Tuning an antibody against an EfeO-type cupredoxin-like protein

The target is a bacterial protein containing an EfeO-type cupredoxin-like domain, and the binder is an antibody Fv.

Target sequence: MNPRTIAHPAMALLLLTMAACEKSASSSDPGQTTASATENAQVVDITAGADGFRPNLVQATKGQDLTLRFKRNTDGTCAKDVDFPELGIKKDLPLNEAVAIRIPTSEARTIKFQCGMGMYESKVVIQ

Starting antibody: VH: DVQLKQSGPGLVQPSQSLSITCTVSGFSLTSYPVHWVRQSPGKGLEWLGVILPVGQTKYNAAFISRLTISKDNSKSQVFFKMNSLQANDTGIYYCGRTDHRGYMDYWGQGTSVTVSS VL: DIQMTQTTSSLSASLGDRVTISCRASQDIYNRLNWYQQKPDGTVKLLIYYASNLYSGVPSRFSGSGSGTDYSLTISNLEQEDIATYFCQQTYSQPLTFGGGTKLEIK

Predicted starting complex, target first:
């Protein structure tokens, strides 16, 4: 490992239009009950782990509903929360618990997300 | 009690290397990042870099070619090495820990470094 | 890089006064701003994080305010131990950057 630049980017998942999607399902929390059915057009799972957020680049379509579902898998990370400074959203990420965050997609833009000190900088690109 | 104690030489000749050891207690290097910051008369406080719990480092681009941060988790020590020091590198060098909320809540006592011209 | 500017480099005030120290960022930092106190002996302590949150154990006479590019630290009822240099720091983007500092002296 090079101590100056020890960043191994995880594979960026390029998400295409709904026509390429092989999955269309009503989404719900892991502890699902009949009263909690939640519908999302696009859900992207993001692991908060030792290498930061993976994926750290999310590509999204303007006007398509987007939910990022974060799950921290280790205590050995500074990603014990996630911060979206431009959106004014900051959420704790409890160990092994999914946290869903809806992302506004009405405008083409890039939305930064990160842990507290700007470590693990990541982004959503809406086009 | 959280403490960061720094050691290292105070006088360095031009073109030589600076090495500082930051020995921590009251927390684990596997749980908290440690940052390095220096204070100089010409540029005030400058962030130099950080070593994360997993050992990954991030550096200020202005220093990346001559700075190495490493650690030994079992000894609770963080090592700072900067090569090719010049007179404008004179200053006080601090280590400090952060938590995930992005603030340095505990700082070392500082290491005063003079680079003789 | 984001430049942080504290235009007042030193400030004199009397015990009991209310003082305000300003910090300006070169772009919006979305309240990702900390305030630190550096005592004359070099000891550094965190006062305020996220622009306005008081760190645990810091006296309530310290407060932070601001948004966007303009931020302030206010010390009400100034006390002798408040002789220090005060630095702002942005944590929105790497490299993390600090203001130039404001040295506070008691008349």

The site includes a loop from Gly116 to Glu121, carrying Met117 and Met119, and a largely charged stretch from Lys80 to Asp92. Antibody residues are marked HC (heavy chain) or LC (light chain) and numbered sequentially along each chain; unmarked residues are the target's. All structures and outcomes here are computed, not measured.

Design 1 changes HC threonine 98 to valine and HC arginine 101 to tyrosine. The threonine rests against Met117, while the arginine grazes Asp81 and Gly116. The variant is predicted to bind about as strongly, so the starting antibody remains the current lead. In a shifted pose, HC Tyr101 meets Lys90, but HC His100 loses its backbone hydrogen bond to Gly116. Gains and losses may cancel.

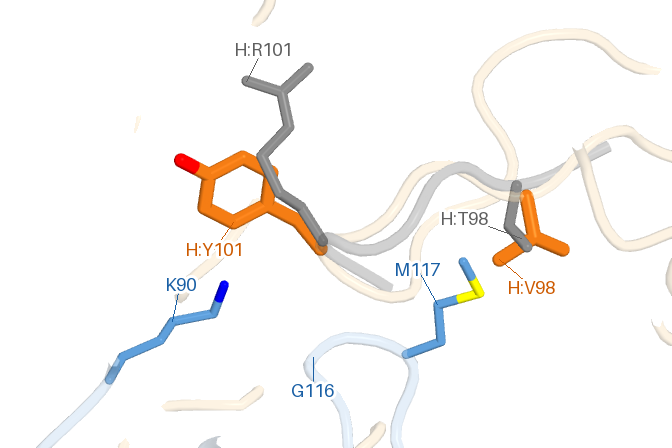
HC arginine 101 to tyrosine and threonine 98 to valine, with old side chains gray, new ones orange, and target Lys90, Gly116 and Met117 blue. In every panel, a dashed line is a polar contact in that particular model; the text goes by what most predictions agree on, which may be fewer bonds.

Design 2 changes HC arginine 101 to aspartate, LC tyrosine 30 to lysine, LC arginine 32 to threonine and LC tyrosine 92 to asparagine. Both tyrosines contact Pro85 and Glu86, and LC Arg32 forms a salt bridge with Asp83. The predicted effect is strongly negative. No reliable pose emerges, perhaps because so much of the light chain's grip goes at once.

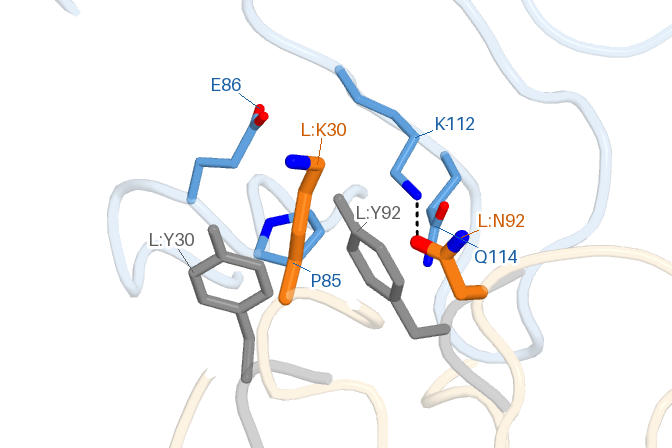
LC tyrosine 92 to asparagine and tyrosine 30 to lysine, with Pro85, Glu86 and Lys112.

Design 3 changes HC serine 31 to leucine and LC leucine 96 to proline. The originals only brush Lys80 and Met117, respectively. Together the mutations improve predicted binding, making this the current lead. HC Leu31 lies against Asp75 and LC Pro96 against Met117, so closer packing at either could be responsible.

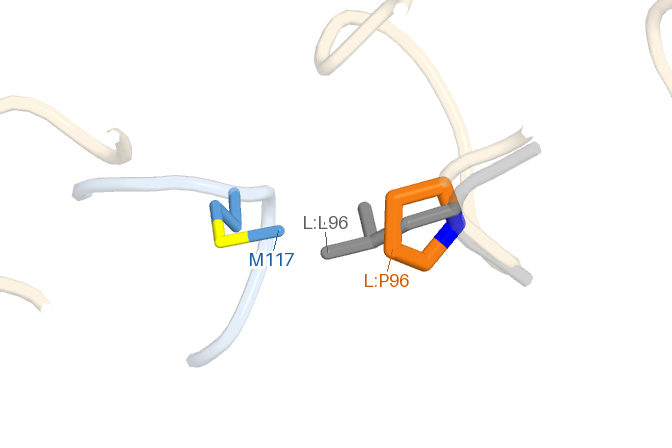
LC leucine 96 to proline, with Met117.

Design 4 changes HC histidine 100 to valine and HC glycine 102 to asparagine. Besides bonding to Gly116, the histidine contacts Cys78 and Lys80; the glycine skims Gly116 and Met117. The model shows a regression from the current lead. HC Asn102 hydrogen-bonds to the loop's backbone, but HC Val100 keeps only Lys80, suggesting that a short, branched side chain replaces the ring poorly.

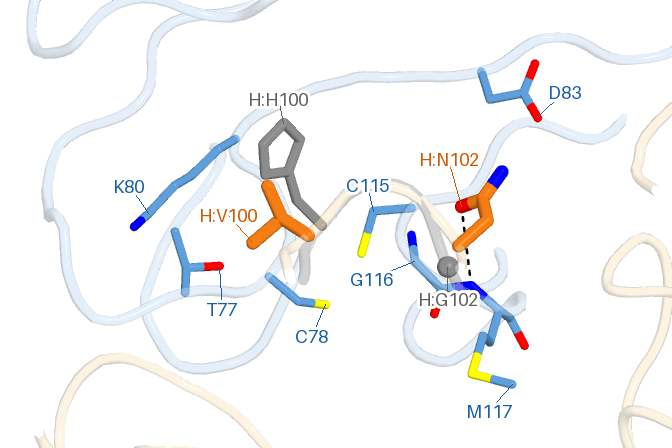
HC histidine 100 to valine and glycine 102 to asparagine, with Cys78, Lys80 and Gly116.

Design 5 changes HC valine 54 to isoleucine, HC arginine 101 to glycine, LC arginine 32 to tyrosine and LC proline 96 to leucine. Their partners include Ala50, Gly116 (faintly), Asp83 and Met117, respectively. The set is predicted to be detrimental. LC Tyr32 hydrogen-bonds to Asp83 and Gln114, LC Leu96 meets Met119 instead, and LC Tyr92 loses its bond to Glu86. Neutral hydrogen bonds may not repay the lost salt bridge.

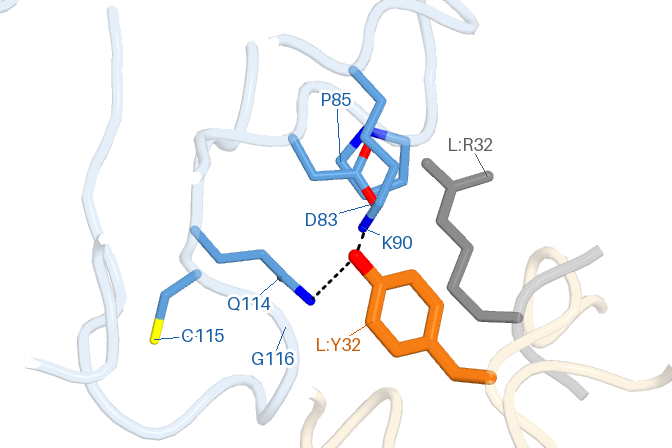
LC arginine 32 to tyrosine, with Asp83, Pro85 and Gln114.

Design 6 changes HC histidine 100 to asparagine, HC arginine 101 to tyrosine and LC proline 96 to leucine, residues that between them touch Cys78, Lys80, Gly116 and Met117. The current lead is by far the better predicted binder. HC Tyr101 reaches Lys90, but HC Asn100 misses Cys78, and Met117 loses its packing against LC position 96 and HC Thr98. Loosening both areas probably contributes.

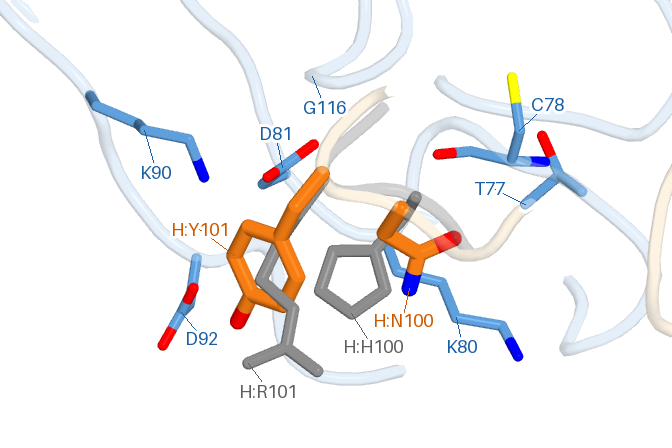
HC histidine 100 to asparagine and arginine 101 to tyrosine, with Cys78, Lys80 and Lys90.

Design 7 changes HC tyrosine 103 to phenylalanine and LC tyrosine 30 to serine. The former grazes Met117; the latter covers Pro85 and Glu86. So mutated, the antibody is expected to bind less strongly. HC Phe103 behaves much as before, while LC Ser30 no longer reaches Glu86, making the missing ring the likelier cause.

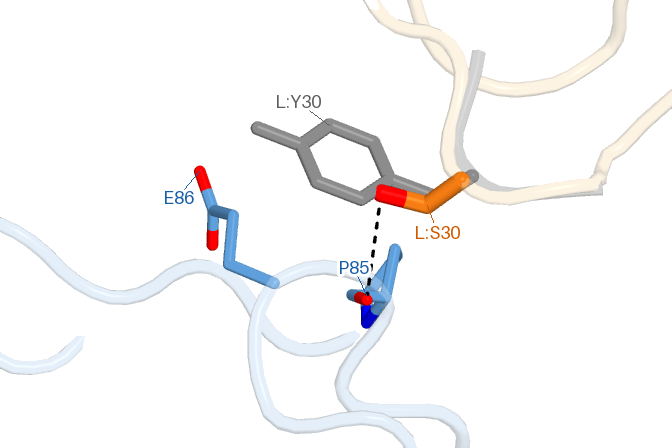
LC tyrosine 30 to serine, with Pro85 and Glu86.

Design 8 changes HC glycine 102 to glutamate, LC tyrosine 50 to asparagine, LC tyrosine 92 to valine and LC proline 96 to histidine. The glycine and proline border Met117, LC Tyr50 meets Lys90, and LC Tyr92 engages Pro85, Glu86 and Lys112. The computed effect is sharply negative. Without a dependable pose, crowding near Met117 and lost aromatic packing are only plausible explanations.

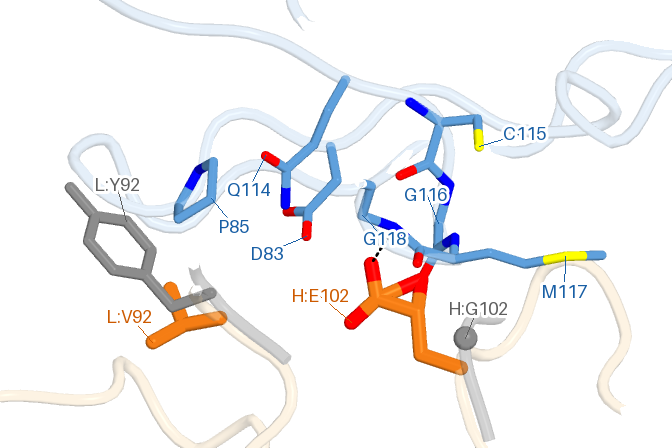
HC glycine 102 to glutamate and LC tyrosine 92 to valine, with Pro85, Gly116 and Met117.

Design 9 changes HC proline 53 to aspartate, HC arginine 101 to glutamine, LC arginine 32 to asparagine and LC proline 96 to leucine. HC Pro53 sits against Gly76, while the others graze Gly116, pair with Asp83 and contact Met117, respectively. These mutations severely impair predicted binding. The pose is uncertain, though losing the salt bridge and placing an acid near Asp75 could both hurt.

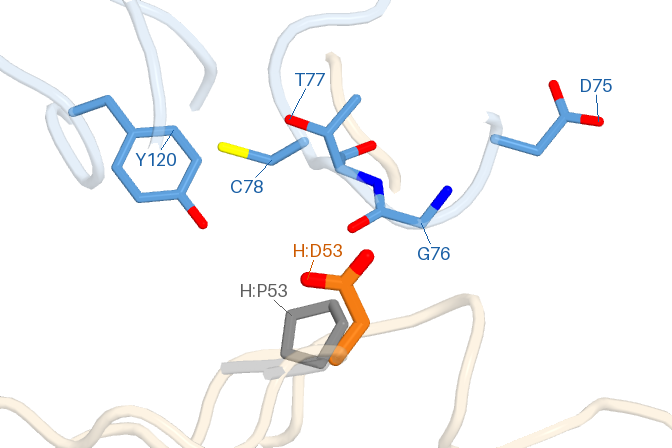
HC proline 53 to aspartate, overlaid on the current lead's pose, with Asp75 and Gly76.

Design 10 changes HC valine 54 to alanine, HC methionine 104 to leucine, LC threonine 91 to isoleucine and LC glutamine 94 to serine. The valine contacts Ala50, the threonine Met117, and the glutamine Gly118 and Met119; HC Met104 has no steady partner. The result is a predicted improvement and becomes the current lead. HC Leu104 and LC Ile91 both press against Met117, while the backbones of LC Ser94 and LC Tyr92 gain hydrogen bonds to Glu121 and Gln114, respectively. A more hydrophobic pocket plausibly suits Met117, though no mutation is tested alone.

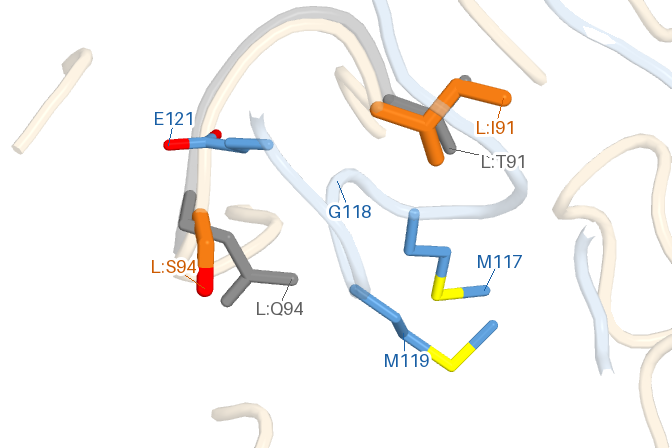
LC glutamine 94 to serine and threonine 91 to isoleucine, with Met117, Met119 and Glu121.

Design 11 changes HC histidine 100 to tyrosine, HC tyrosine 103 to aspartate and LC serine 93 to asparagine. The histidine holds Lys80, Asp81 and Gly116, HC Tyr103 skims Met117, and the serine brushes Lys112 and Glu121. The combination is predicted to harm binding. LC Asn93 hydrogen-bonds to Lys112, but HC Tyr100 makes only glancing contacts and HC Asp103 no lasting ones. The larger ring may fit poorly.

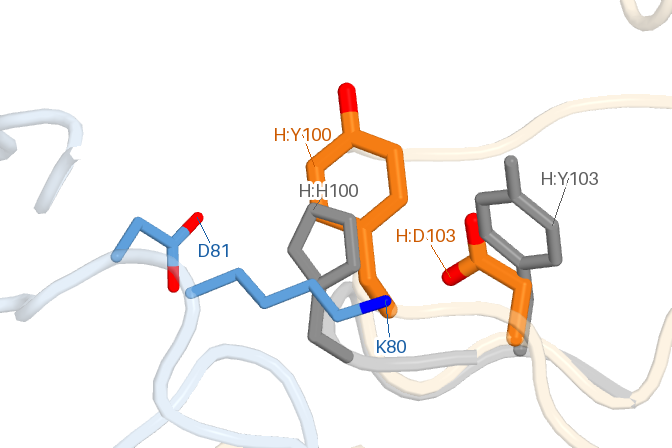
HC histidine 100 to tyrosine and tyrosine 103 to aspartate, with Lys80 and Asp81.

Design 12 changes HC proline 33 to serine, HC lysine 58 to phenylalanine, LC tyrosine 30 to histidine and LC tyrosine 92 to serine. The proline grazes Met119, the lysine hydrogen-bonds to the Gly118 and Met119 backbone, and both tyrosines cover Pro85 and Glu86. Of the two antibodies, the model prefers the current lead. The pose shifts: HC Phe58 meets Met119 and Tyr120 without the lysine's bonds, LC Ser92 keeps only its backbone bonds, and HC Leu104 leaves Met117. These losses seem to outweigh the new contacts.

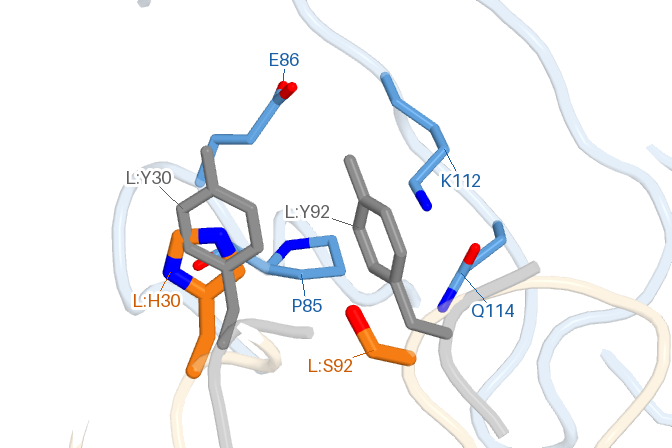
LC tyrosine 92 to serine and tyrosine 30 to histidine, with Pro85, Glu86 and Lys112.

Design 13 changes HC threonine 98 to proline, HC aspartate 99 to histidine and LC asparagine 53 to serine. The threonine brushes Met117 and Met119; the others have no steady partner. The variant is expected to bind more strongly and becomes the current lead. None of the new residues holds the target, but HC Arg101 gains salt bridges to Asp81 and Asp92. The benefit looks indirect: proline may reshape the antibody loop, or removing a nearby acid may free the arginine.

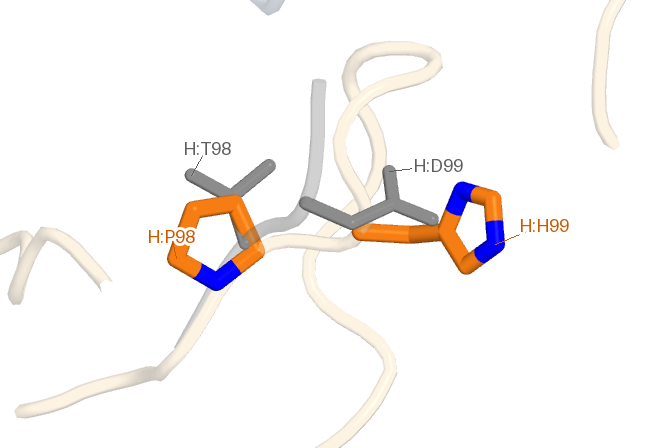
HC threonine 98 to proline and aspartate 99 to histidine, with no target residue close enough to draw.

Design 14 changes HC glycine 102 to methionine, LC arginine 32 to methionine and LC serine 93 to aspartate. The glycine skims Gly116 and Met117, the arginine pairs with Asp83, and the serine grazes Lys112 and Glu121. The modelled effect is negative. LC Asp93 gains a salt bridge to Lys112, but uncharged LC Met32 cannot keep the one to Asp83, and HC His100 loses its Gly116 bond, possibly because of the added bulk nearby.

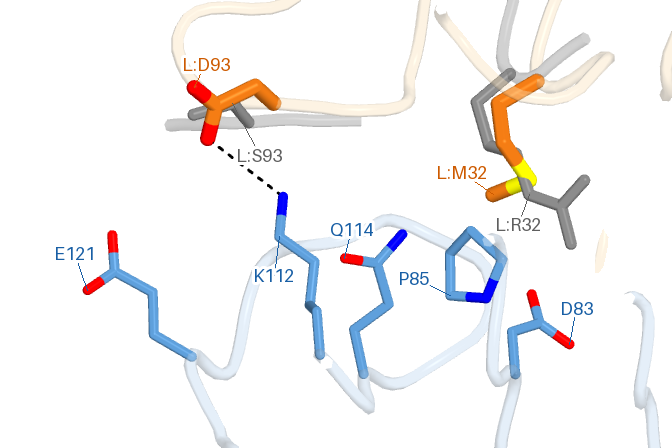
LC arginine 32 to methionine and serine 93 to aspartate, with Asp83, Pro85 and Lys112.

The best overall is design 13, which also carries the mutations of designs 3 and 10. Its interface is confidently modelled, and its predicted binding is far better than the starting antibody's.

Final antibody: VH: DVQLKQSGPGLVQPSQSLSITCTVSGFSLTLYPVHWVRQSPGKGLEWLGVILPAGQTKYNAAFISRLTISKDNSKSQVFFKMNSLQANDTGIYYCGRPHHRGYLDYWGQGTSVTVSS VL: DIQMTQTTSSLSASLGDRVTISCRASQDIYNRLNWYQQKPDGTVKLLIYYASSLYSGVPSRFSGSGSGTDYSLTISNLEQEDIATYFCQQIYSSPPTFGGGTKLEIK

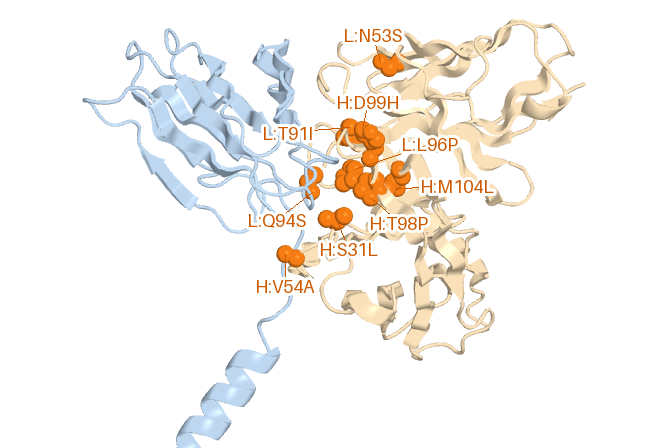
The final complex, with the target pale blue, the antibody pale orange and side chains that differ from the start as orange spheres.

The predictions favor hydrophobic packing around the target's loop: HC Leu104, LC Ile91 and LC Pro96 at Met117, and HC Trp47 and HC Val50 at Met119, whose backbone bonds to HC Lys58. They also favor positive charge opposite the aspartates, with LC Arg32 at Asp83 and HC Arg101 positioned to reach Asp81 and Asp92. The aromatic rings of LC Tyr30 and LC Tyr92 suit Pro85 and Glu86, while HC His100 links Cys78, Lys80 and Gly116.

They argue against replacing that histidine, neutralizing LC Arg32, shrinking those tyrosines, restoring leucine at LC position 96 or enlarging HC Gly102. Because every mutation comes with others, these are inferences from recurring patterns.